# A minibinder on the helices of V-type ATPase subunit E

A helical surface that mixes hydrocarbon with charge sets a binder two tasks: to cover the nonpolar patches closely, and to leave the charged groups with water or a polar partner. Here that surface belongs to V-type proton ATPase subunit E from Hathewaya, and the binder is a three-helix miniprotein of 63 residues.

The target sequence, possibly one domain of the protein: MSNLENLTSKILEDSKVKAEEILQKAKEEADKILKQKSDSAEAVKKSFIDKAMAEAESKKARIISNAELKGRNIKLKAKQQVIADVYSKAVEELGNMSAEEFKAYLKNNVESLKLSGGEEIILSEKFKSVIDDNMINELKLVRSNDNREIPEGFIIVCKGIEYNFTFEALVASMKKELEHEVASMLFQ

The starting binder: MEEERYELPVRLVAALIIFKISIARGFSSSDSPDRFFKRFFPDVDDDDFYELKERFDRFRKKL

Every structure and binding outcome described here is computed rather than measured. Each candidate is built from, and compared with, the best design so far, called the reference. Residues numbered up to 63 are the binder's, and all higher numbers are the target's.

## Helix 1 and the adjoining loop

Carrying A14Q/K20R/F27V, the binder is predicted to be weaker than the reference. In the starting design, A14 lies against target K89 and A90, K20 forms a salt bridge with E177, and loop residue F27 rests on M97 and Y105. The candidate cannot be placed reliably, so crowding at 14 and lost coverage at 27 remain only possibilities.

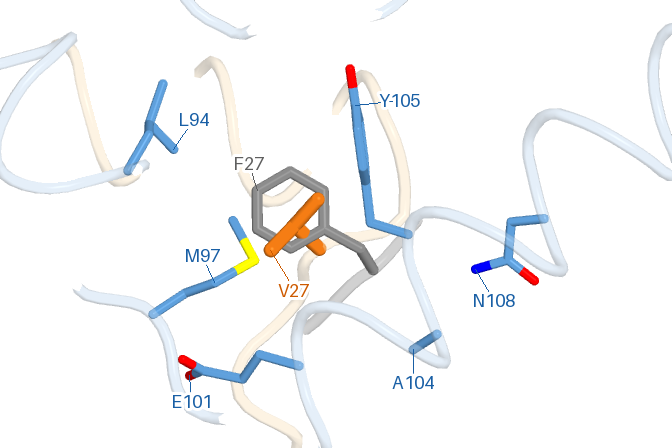
F27V near target M97, E101 and Y105, with the old side chain gray, the new one orange and target residues blue. Throughout, dashed lines are the polar contacts of just the one model drawn; the text counts only contacts that most of the models share.

Swapping in K20F/F40Q is expected to leave a far weaker binder. Phenylalanine cannot replace the lysine's charge pairing with E177, and glutamine removes the helix 2 ring that lay against E93. Either loss could matter, but the modelled complex is too uncertain to tell.

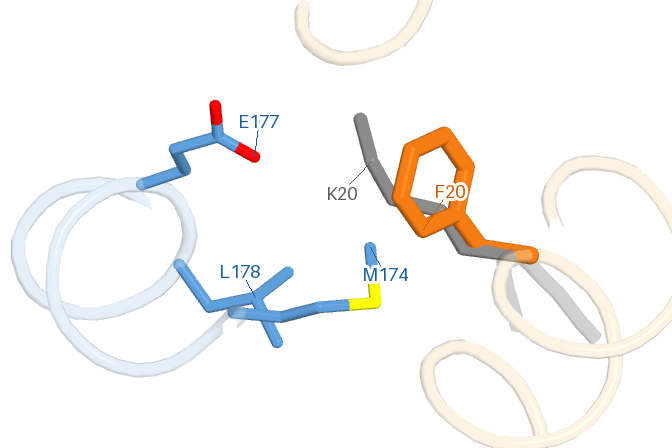
K20F beside target M174, E177 and L178.

With K20Y/R25Q/D48E, predicted binding goes up, and this candidate becomes the reference. Y20 lies along M174 and hydrogen bonds to E177, offering both a nonpolar ring and a polar tip. Q25 keeps the arginine's contact with L170, adds Y105, and hydrogen bonds to N109 and, through backbone, to N108. Position 48 stays off the interface, so the gain probably comes from 20, 25 or both.

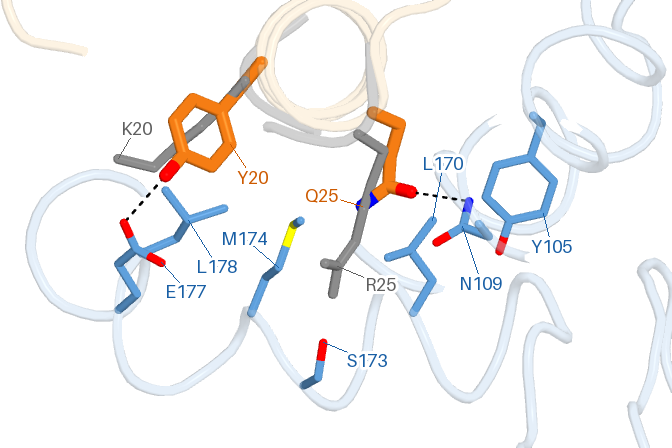
R25Q and K20Y among target Y105, N109, L170, M174 and E177.

As for V10A/S28G, the binder ends up binding worse in the prediction. V10, early in helix 1, sits against D85 and V86, whereas alanine only grazes V86 and L186. Glycine gives up a faint loop contact with A104. Lost packing at 10 is the likelier cause, though a looser loop may contribute.

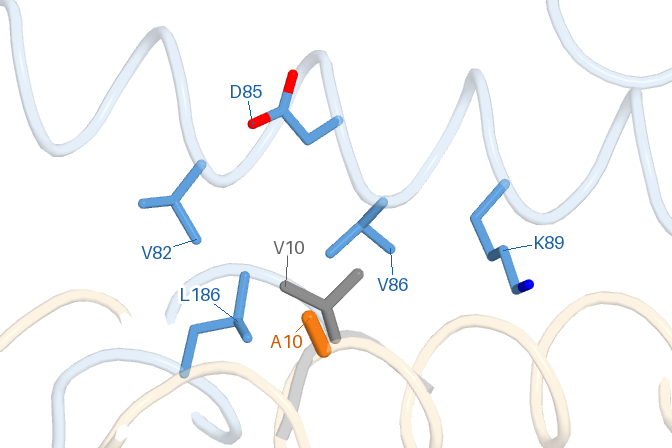
V10A near target D85, V86 and L186.

## The middle of helix 1

The I18L/I21V variant is judged a worse binder by the calculation. Leucine at 18 keeps E93 and L94 but leaves A90. Valine at 21, a carbon shorter than isoleucine, keeps L170 and M174 but no longer reaches L94. Both changes preserve nonpolar character, which suggests that shape and reach matter here.

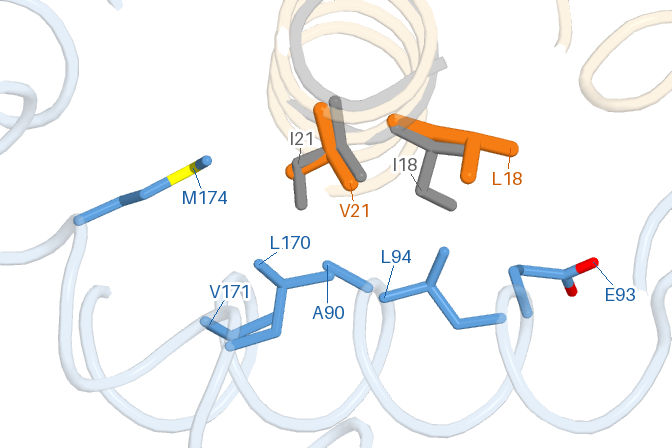
I21V and I18L against target A90, E93, L94, L170 and M174.

For the binder carrying M1F/L12Y/A14D, predicted association is strongly disfavored. No dependable complex emerges. M1 and L12 have no lasting target partners in the reference, so suspicion falls on aspartate at 14, which would bring extra bulk and a charge against A90.

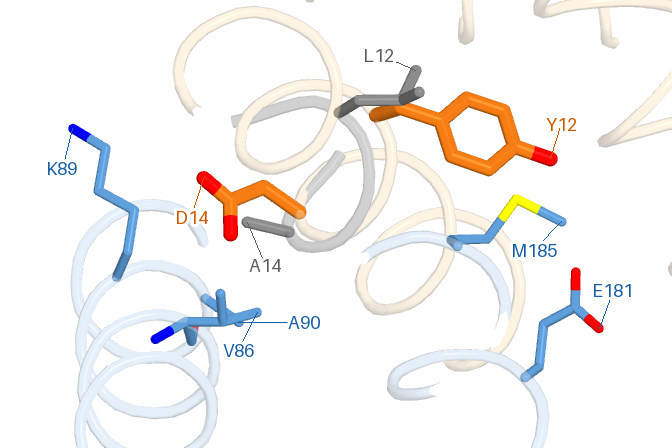
A14D and L12Y near target K89, A90 and M185.

Carrying E3K/P9E/I18H, the binder probably binds no differently from the reference, which stands. Position 3 remains off the target, and E9 drops proline's marginal contact with L186. H18 keeps E93 and L94 but loses A90, so that contact seems dispensable. New contacts elsewhere, including a hydrogen bond from Y6 to D85, may offset any cost.

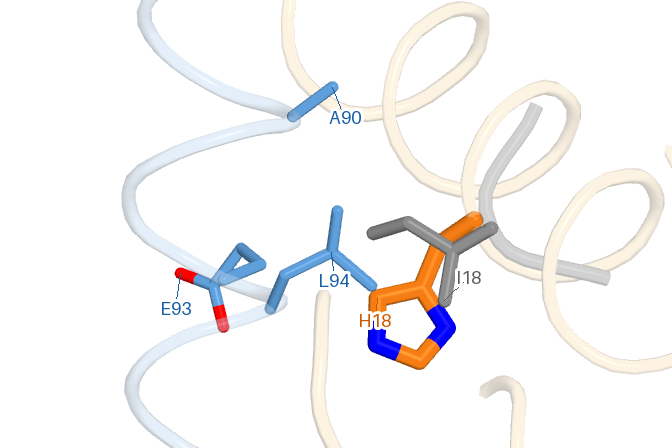
I18H beside target A90, E93 and L94.

Swapping in L12Q/I17E leaves a much weaker binder by prediction, with no trustworthy binding geometry. Position 12 has no regular partner in the reference, but I17 nestles among Y87, A90, L178 and V182. A carboxylate there would shed its water with no positive charge to meet, the most plausible reason for the loss.

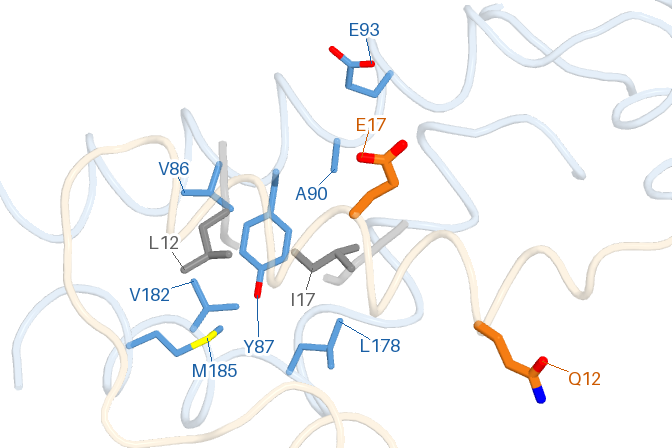
I17E and L12Q near target Y87, A90, L178 and V182.

With I18V/S22M/F27I, computed binding rises, and all three changes carry forward. V18 keeps the nonpolar A90 and L94 while withdrawing from E93. M22 reaches E101, where serine had no partner. In the loop, I27 gives up M97 but meets E101, A104 and Y105. Together they may fit this end of the site more closely, although no change can be credited alone.

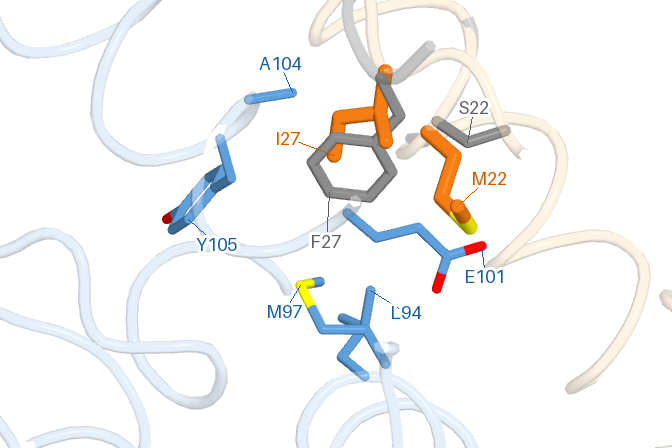
F27I and S22M near target M97, E101, A104 and Y105.

As for R11P/A14L/I21L, the binder is predicted to end up binding far worse. Proline loses arginine's slight touch on K89 and removes a backbone hydrogen bond donor from helix 1. L14 meets the same K89 and A90 as alanine, and L21 loses L94. Nearby, Y6 parts from V82, and V10 from D85 and V86, as though a kink or added bulk lifts that end of the helix.

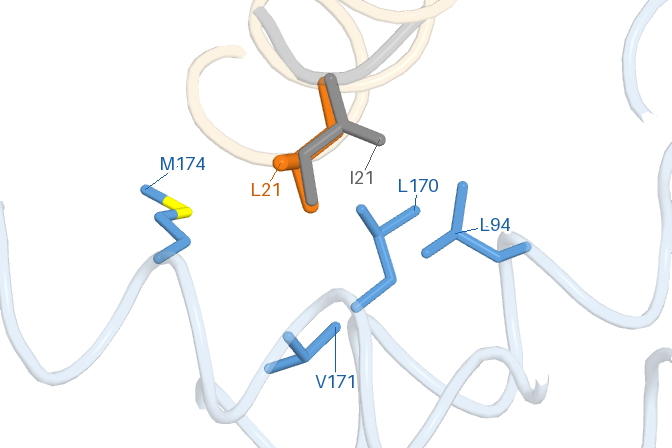
I21L among target L94, L170, V171 and M174.

The A14M/V18I variant is computed to bind worse than the reference. Methionine finds no partners beyond alanine's K89 and A90, while I18 regains E93. Again Y6 leaves V82 and V10 leaves D85. This recurrence without proline suggests that a large side chain at 14 props the helix away from the target.

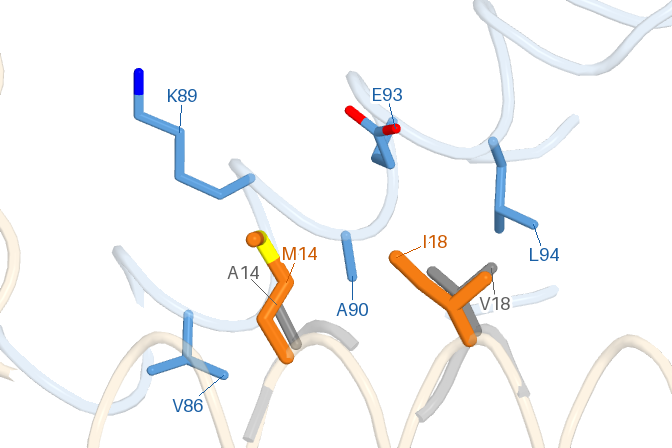
A14M and V18I facing target K89, A90, E93 and L94.

## The rim and the patch around target M185

For the binder carrying P9M/F59Y, association is predicted to be favored, making it the reference. M9 settles against L186, which proline only brushed, and methionine generally suits a helix better. In helix 3, Y59 keeps phenylalanine's contact with M185. Y6 gains a hydrogen bond to D85, and V10 and R11 meet K89, so a better-seated helix 1 may explain the gain.

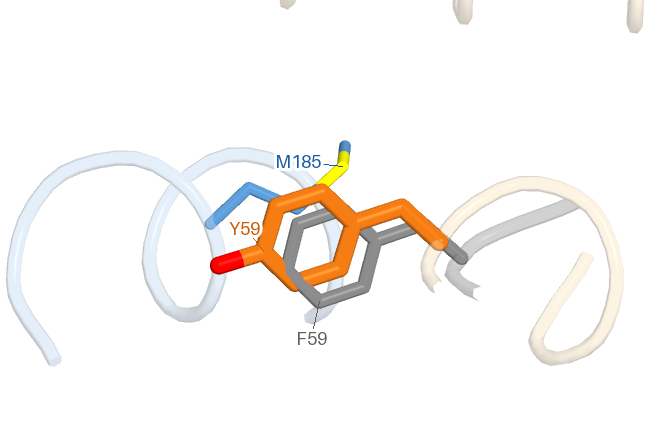
F59Y beside target M185.

Carrying E4R/P42S, the binder is probably stronger than the reference, and both changes are kept. Neither position, in helix 1 or in the loop after helix 2, engages the target before or after, and R11 loses its contact with K89. The contacts do not explain this result.

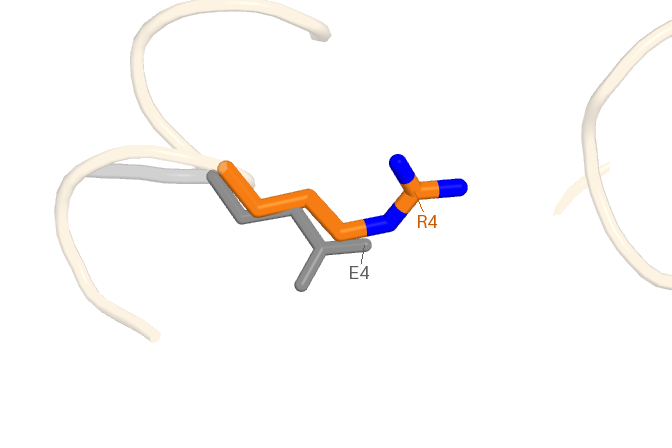
E4R, with no target residue close enough to be drawn.

Swapping in V13R/V18L is expected to weaken binding greatly. V13 sits among V86, M185 and L186. Arginine still meets V86 and L186 and hydrogen bonds to the backbone of M185, but it brings a long, charged chain into a nonpolar patch. L18 trades A90 for E93. The loss of M9's contact with L186 and Y20's hydrogen bond to E177 suggests a disturbance along the whole helix.

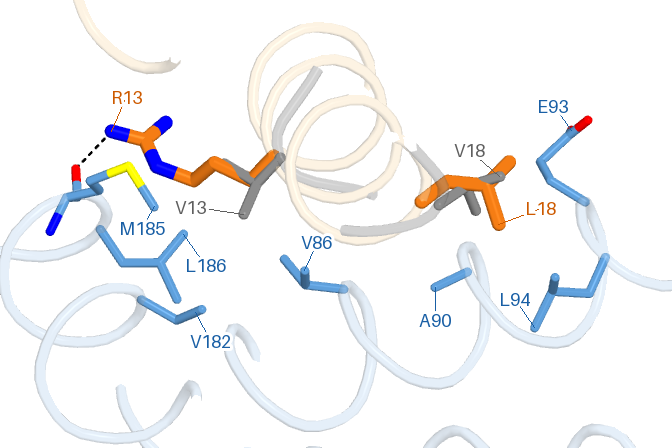
V13R and V18L near target V86, A90, L94, M185 and L186.

With Y6H/R39Q, predicted binding is flat, and the reference is unchanged. H6 stays against V82 without tyrosine's hydrogen bond to D85. In helix 2, Q39 gives up the salt bridge with E101, while binder D31 also ceases to sit near that like charge. These polar links may be worth little, or the lost attraction and repulsion may cancel.

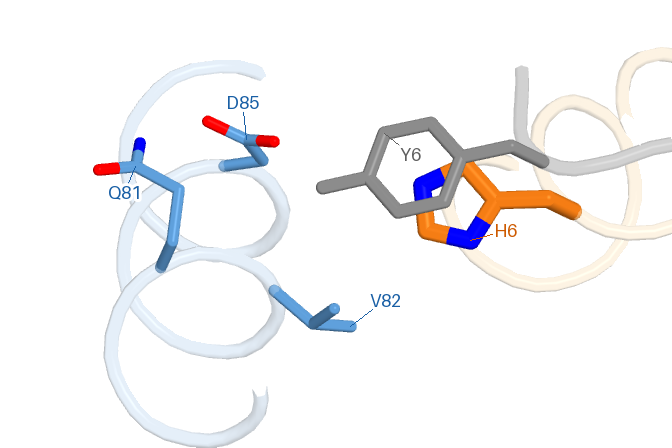
Y6H near target Q81, V82 and D85.

As for V13M/S29Y, the modelled binder ends up binding worse. M13 meets the same V86, M185 and L186 as valine, but neighbouring L16 loses M185. In the loop, Y29 only skims E101, as serine did. Since methionine is uncharged, excess length may be a fault it shares with arginine at 13.

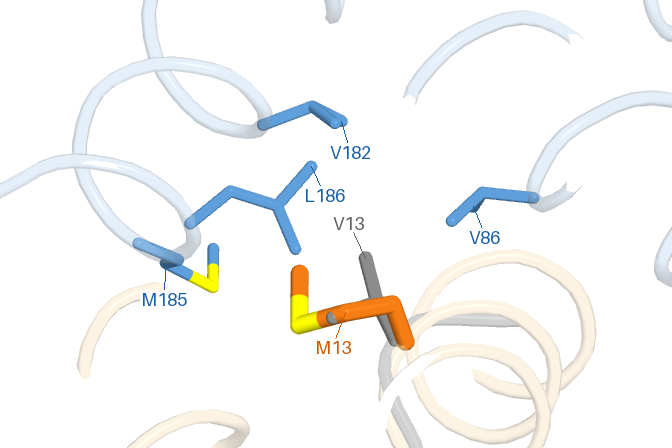
V13M among target V86, V182, M185 and L186.

## The whole interface

The best design combines K20Y/R25Q/D48E, I18V/S22M/F27I, P9M/F59Y and E4R/P42S. It is predicted to bind far better than the starting design, with a confidently modelled interface.

Its sequence: MEERRYELMVRLVAALIVFYIMIAQGISSSDSPDRFFKRFFSDVDDDEFYELKERFDRYRKKL

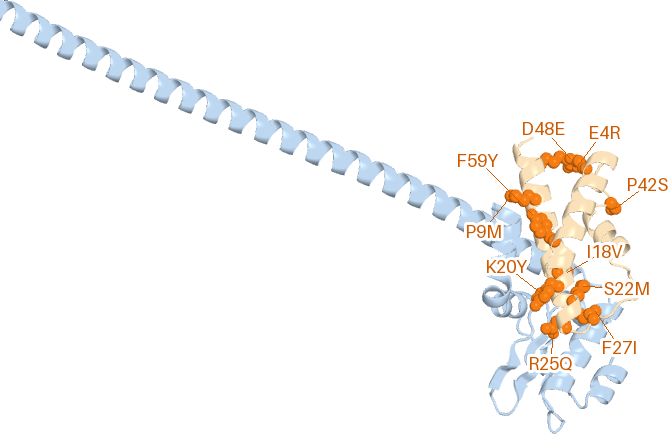
The final complex, with the target pale blue, the binder pale orange and side chains that differ from the start as orange spheres.

The predictions favor a binder whose first helix carries the interface with closely sized nonpolar side chains. That means valine at 10 and 13 against target V86, alanine at 14 against A90, isoleucine at 17 among Y87, L178 and V182, and isoleucine at 21 spanning L94, L170 and M174. Position 18 appears more tolerant, with valine in the best design.

Around this core, the favored designs pair polar target groups with side chains that can both pack and hydrogen bond: tyrosine at 20 for E177, and glutamine at 25 for N109. M9 covers target L186, M22 and I27 cover the region of E101 and Y105, and a ring at 59 lies against M185.

The predictions argue against enlarging 13 or 14, placing charge at 13, 14 or 17, trimming 10, reshaping 21, and putting proline at 11. Because every candidate combines changes, each of these preferences is an inference.